# A minibinder for a MarR family regulator

A histidine stands out on the target, a DNA-binding MarR family transcriptional regulator from Sphingomonadales: its polar ring sits beside a hydrophobic patch of phenylalanine, methionine and leucine. A 65-residue helical minibinder lies across this site. All structures and binding effects here are computed, and none has been tested experimentally.

Target: MTDLDQLSTEFGSLFLRMHRLLDRRMSASGASFARTKLLMYVHRHGPARAADIAELFSLAPRTVTEALDGMERDGLVVREPDARDRRVKRISITPAGKRAIETTEPIRARLVELIFGTLDVQERAQLSGIVEKLAVAVAREEGDAGLACSAPEQG

Starting binder: SRVTAAIQTVNDEVFFVEFFFGLDLSKDELRRLIRAALTSLRRQGKINSREFREVMRHFERFLNR

Every replacement is in the binder, and target residues are marked as such.

## The hydrophobic patch

Thr4 grazes target Ser58, Glu13 grazes target Leu16 and His19, and Phe16 rests against target Phe15, Met18, His19 and Leu22. Is Thr4→Ala + Glu13→Ala + Phe16→Leu harmful or helpful?

Prediction: Very harmful, with no reliable binding pose. Leucine may underfill the space of the Phe16 ring, though the alanines could contribute.

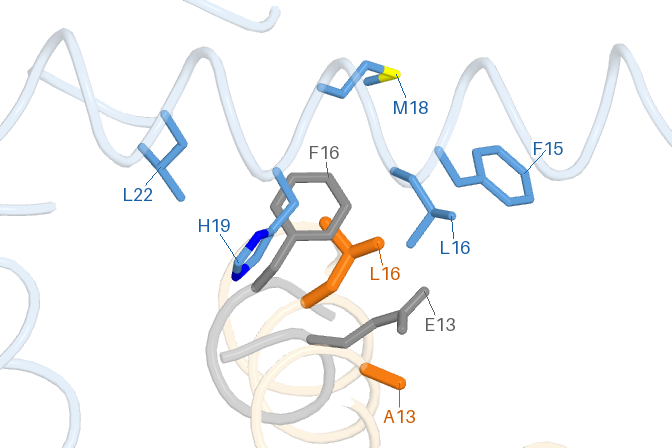
Phe16→Leu and Glu13→Ala near target Phe15, His19 and Leu22, with old side chains gray, new ones orange and target residues blue. These views use one predicted model apiece and draw its polar contacts as dashes; some don't hold up in repeat predictions, and the text doesn't count them.

Beyond Phe16, Phe20 nestles against target Leu22, Leu111 and Val112. Which binds more strongly, Phe16→Ile + Phe20→Glu or the starting design?

Prediction: The starting design, by far. The variant finds no convincing placement, plausibly because it removes both rings and brings a charge into greasy surroundings.

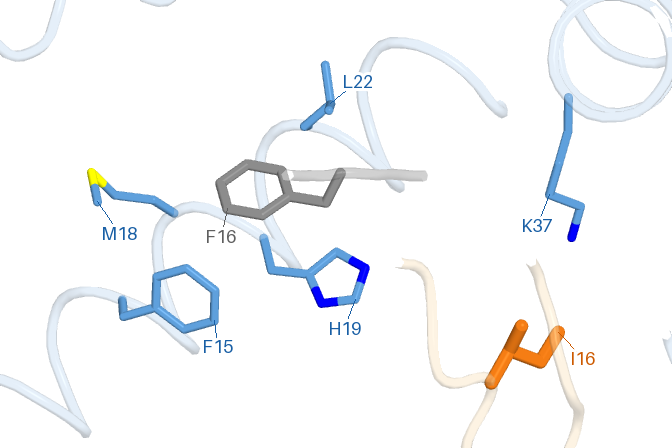
Phe16→Ile, overlaid on the earlier pose, near target Phe15, Met18 and Leu22.

Phe19 lies among target Leu22, Met40, Thr104 and Arg108, Leu23 brushes target Arg44, and Phe62 covers target Glu55 and Leu56. What should Phe19→Gln + Leu23→Glu + Phe62→Tyr do to binding?

Prediction: Diminish it sharply, leaving the pose uncertain. Polar glutamine is probably a poor substitute for the Phe19 ring, although its effect is not isolated.

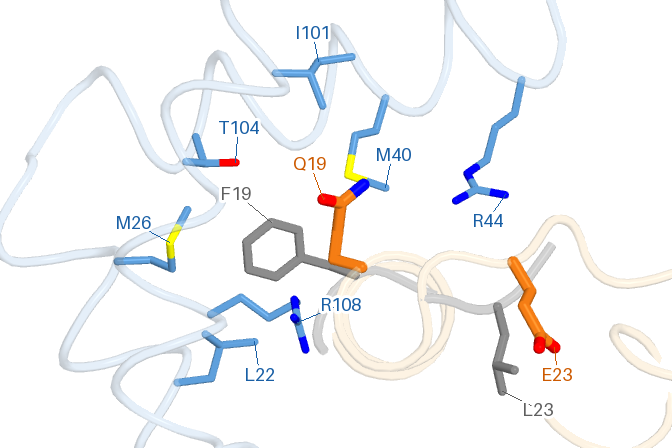
Phe19→Gln and Leu23→Glu, overlaid on the earlier pose, near target Met40, Arg44 and Arg108.

## The loop and the polar rim

Asn11 hydrogen-bonds to the backbone of target Leu56 and touches target Phe57, while Thr4 skims target Ser58. Would Thr4→Pro + Asn11→Trp disrupt binding?

Prediction: No, it enhances binding, and both replacements carry forward. Trp11 keeps the hydrogen bond and lies against target Leu56 and Phe57, so extra ring packing may help. Pro4 remains peripheral.

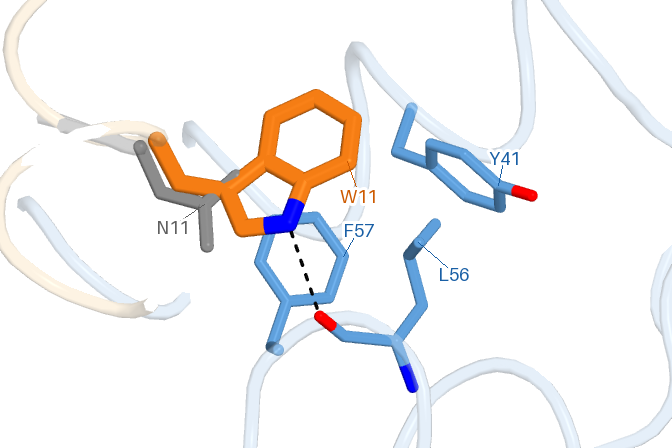
Asn11→Trp beside target Tyr41, Leu56 and Phe57.

Asp12 forms a salt bridge with target Lys37, and Glu13 lightly touches target Phe15 and His19. Is Asp12→Glu + Glu13→Met a gain, a loss or a wash?

Prediction: A loss. Met13 settles against target Phe15 and Glu12 keeps the bridge, but the longer acid nears target Asp23. Repulsion may outweigh the added packing in this setting.

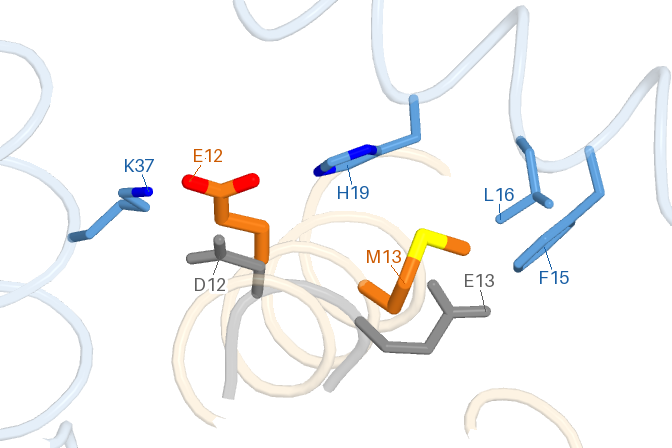
Asp12→Glu and Glu13→Met near target Phe15, His19 and Lys37.

Glu13 has only those light contacts, and Arg35 and Arg53 have no lasting ones. Would Glu13→Asp + Arg35→Lys + Arg53→Met be preferred over the best design so far?

Prediction: No, it binds less well. Lys35 hydrogen-bonds to the backbone of target Ser150, but Asp13 no longer reaches target Phe15. Binder Ile7 and Phe15 also lose target Phe57 and Phe33, respectively, which may explain the decline.

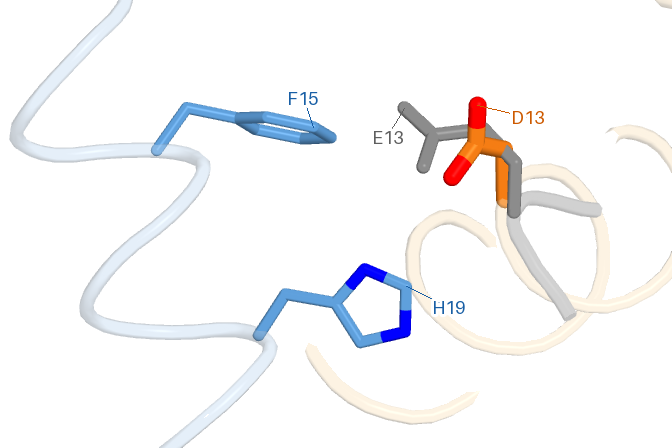
Glu13→Asp beside target Phe15 and His19.

Binder Phe15 sits against target Phe33, Lys37 and Met40, Glu18 pairs with target Arg44, and Phe21 touches target Phe15. Does Phe15→Met + Glu18→Asp + Phe21→Tyr hurt or help?

Prediction: It hurts badly, and no dependable pose emerges. A lost ring, a shorter acid and an added hydroxyl are all possible causes.

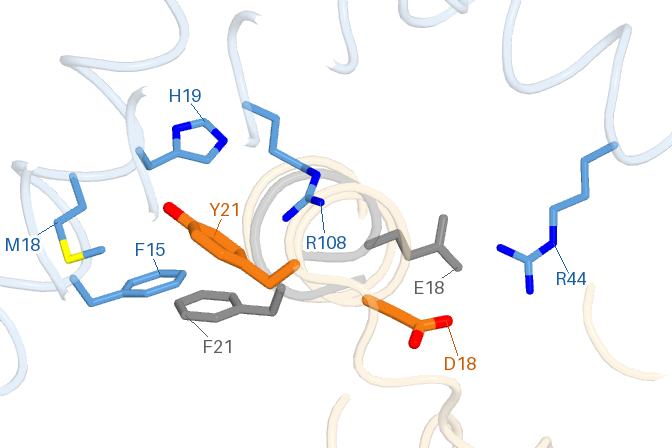
Phe21→Tyr and Glu18→Asp near target Phe15, Met18 and Arg44.

Trp11 engages target Leu56 and Phe57, Ser26 has no steady partner, and Phe62 now touches target Tyr41, His45 and Leu56. How does Trp11→His + Ser26→Asp + Phe62→His rank against the best design so far?

Prediction: The variant appears stronger, and all three replacements stay. His11 preserves tryptophan's contacts, Asp26 stays unengaged, and His62 hydrogen-bonds to target Glu55 while touching target Leu56. Histidine's polar ring may suit this mixed surface.

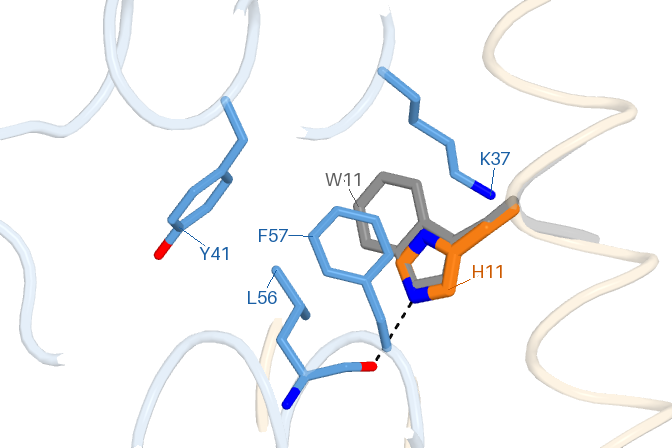
Trp11→His beside target Tyr41, Leu56 and Phe57.

## The face of the first helix

Asp12 meets target Phe33 and Lys37, as does binder Phe15, which also reaches target Thr36 and Met40. What is the expected effect of Asp12→Thr + Phe15→Val?

Prediction: Much weaker binding, with no trustworthy pose. Threonine cannot form the salt bridge, and valine probably leaves the ring's space unfilled.

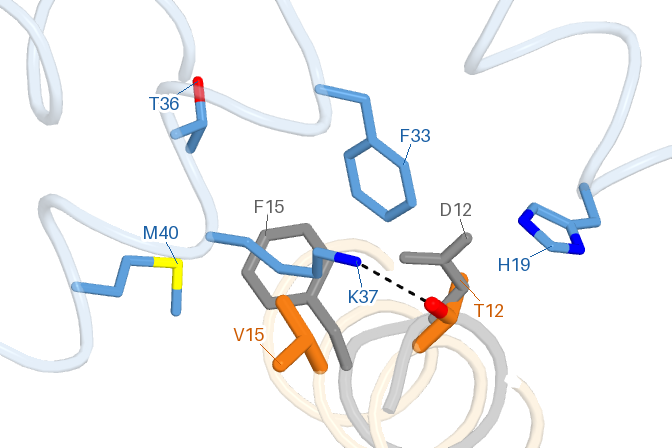
Phe15→Val and Asp12→Thr near target Phe33, Lys37 and Met40.

Phe19 still lies among target Leu22, Met40, Thr104 and Arg108, while Arg35 lacks a stable contact. Would Phe19→Ser + Arg35→Asn disrupt binding?

Prediction: Yes, severely, and the placement becomes unreliable. Small, polar serine is the likelier cause, since it gives up the ring's packing.

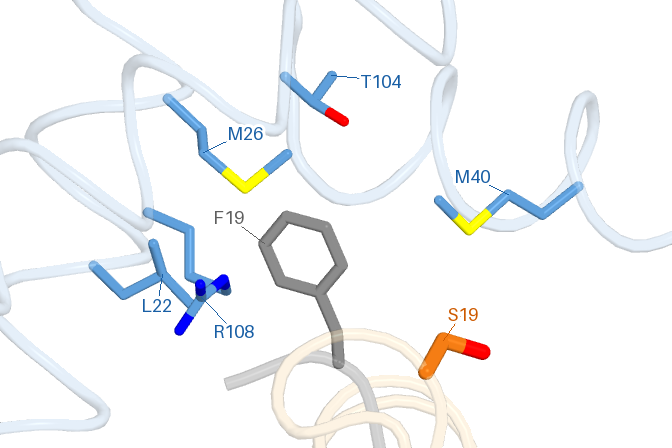
Phe19→Ser, overlaid on the earlier pose, near target Leu22, Met40 and Arg108.

Asp12 bridges to target Lys37, whereas Arg32 and Ala37 hold no steady contacts. Gain, loss or wash for Asp12→Glu + Arg32→Pro + Ala37→Leu?

Prediction: A wash, so nothing is kept. Glu12 only grazes target His19, Phe33 and Lys37, while Phe19 picks up target Met26, perhaps offsetting the lost bridge.

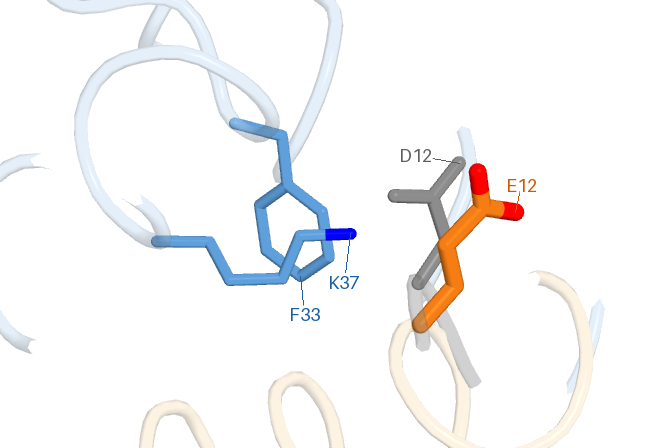
Asp12→Glu beside target Phe33 and Lys37.

Asp12 and Phe19 have the same partners as before, and Glu18 now just brushes target Arg44. Would Asp12→Ala + Glu18→Arg + Phe19→Tyr engage the target better?

Prediction: No, far worse, with no credible pose. The variant removes a salt bridge, puts a positive charge near target Arg44 and adds a hydroxyl to a packed ring, any of which could matter.

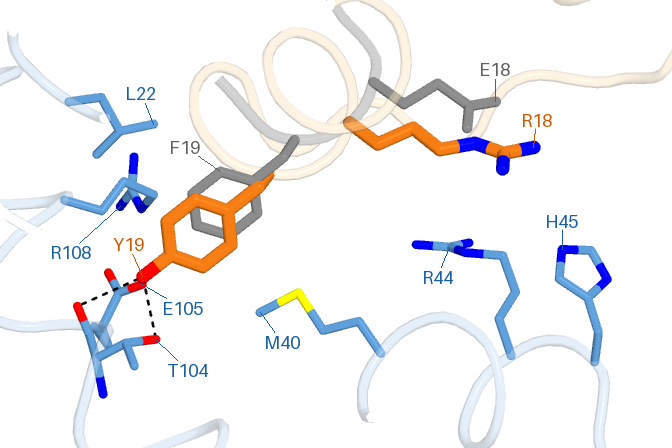
Phe19→Tyr and Glu18→Arg near target Met40, Arg44 and Arg108.

## The flanks of the site

Asp12 pairs with target Lys37 and Arg61 with target Glu55, while Arg32 is unengaged. Is Asp12→Glu + Arg32→Pro + Arg61→Tyr harmful or helpful?

Prediction: Roughly neutral, and it is set aside. Both salt bridges disappear and Phe19 gains target Met26, suggesting that neither bridge is essential here.

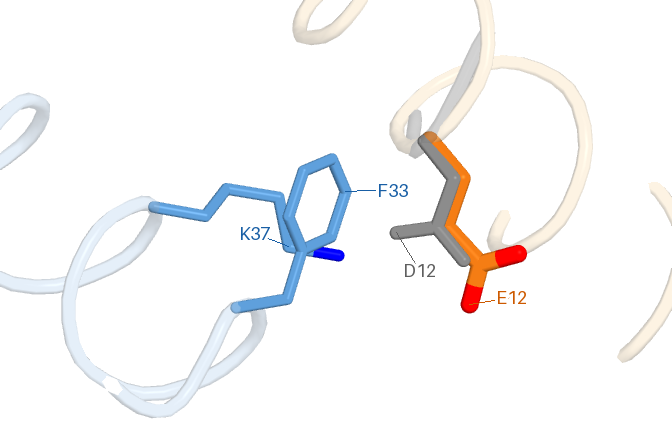
Asp12→Glu near target Phe33 and Lys37.

Asp12 meets target Phe33 and Lys37, Glu13 now hydrogen-bonds to target His19, and Ala37 has no regular partner. Which binds more strongly, Asp12→Glu + Glu13→Met + Ala37→Leu or the best design so far?

Prediction: The variant, whose replacements all carry forward. Glu12 takes over the hydrogen bond to target His19, Met13 packs against target Phe15 and His19, and Leu37 makes no steady contact. The same pair at positions 12 and 13 fared worse earlier, also with Glu12 near target Asp23. The new hydrogen bond may tip the balance, but Leu37 and the intervening replacements also distinguish this variant.

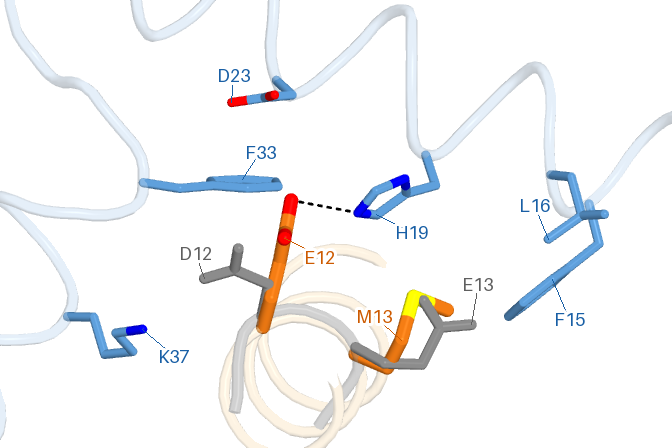
Asp12→Glu and Glu13→Met among target Phe15, His19, Asp23 and Phe33.

Arg32, Ser40 and Val55 have no lasting contact with the target. What should Arg32→Pro + Ser40→Gln + Val55→Ala do to binding?

Prediction: Little or nothing, so the design stays unchanged. The new side chains are equally unengaged, which probably explains the tolerance.

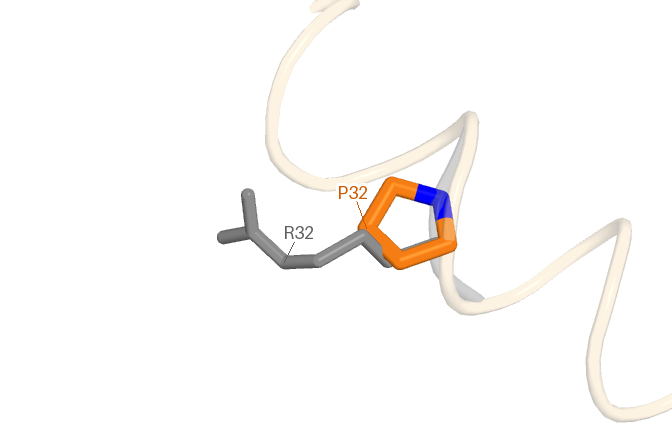
Arg32→Pro, with no target residue close enough to draw.

Pro4 skims target Ser58, Met13 rests on target Phe15 and His19, and Leu33 has no steady partner. Would Pro4→Val + Met13→Gln + Leu33→Phe disrupt binding?

Prediction: Yes, greatly. Gln13 only grazes methionine's partners, Glu12 loses its hydrogen bond to target His19, and Gln8 leaves target Leu59. This supports a role for Met13 without isolating it.

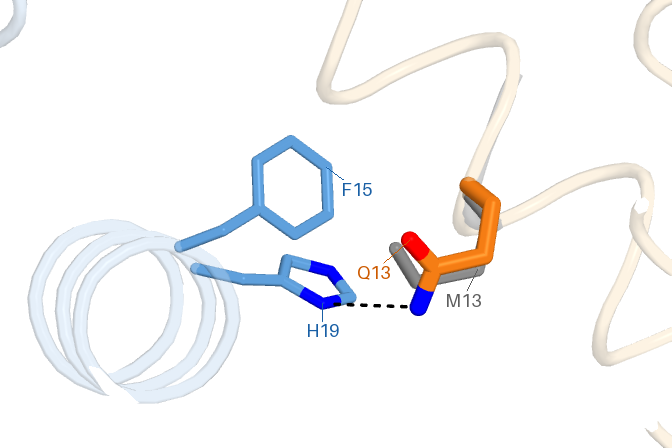
Met13→Gln beside target Phe15 and His19.

## The whole interface

The best design overall carries Thr4→Pro + Asn11→His + Asp12→Glu + Glu13→Met + Ser26→Asp + Ala37→Leu + Phe62→His. Its interface is modeled confidently, and it is predicted to bind far better than the start.

Final binder: SRVPAAIQTVHEMVFFVEFFFGLDLDKDELRRLIRALLTSLRRQGKINSREFREVMRHFERHLNR

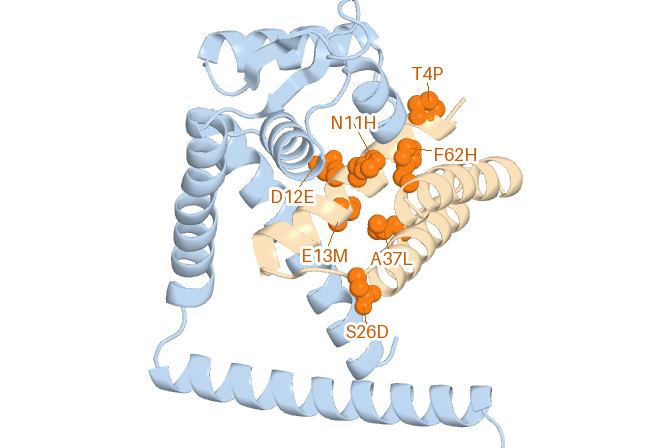
The final complex, with the target pale blue, the binder pale orange and side chains that differ from the start as orange spheres.

The predictions favor keeping phenylalanine at binder positions 15, 16, 19 and 20, against the target surface that includes Phe15, Leu22, Phe33, Met40 and Leu111. Every variant that makes one of them smaller or more polar loses a reliable pose, though always alongside other replacements.

Around that core, the models favor rings that can also hydrogen-bond: His11 at target Leu56 and Phe57, and His62 at target Glu55. At target His19 they favor a hydrogen-bonding Glu12 beside a hydrophobic Met13, a pairing that depends on its context. The salt bridges to target Lys37 and Glu55 look negotiable, and positions 32, 40 and 55 appear tolerant. Above all, the predictions argue against shrinking the central phenylalanines or putting polar or charged groups in their place.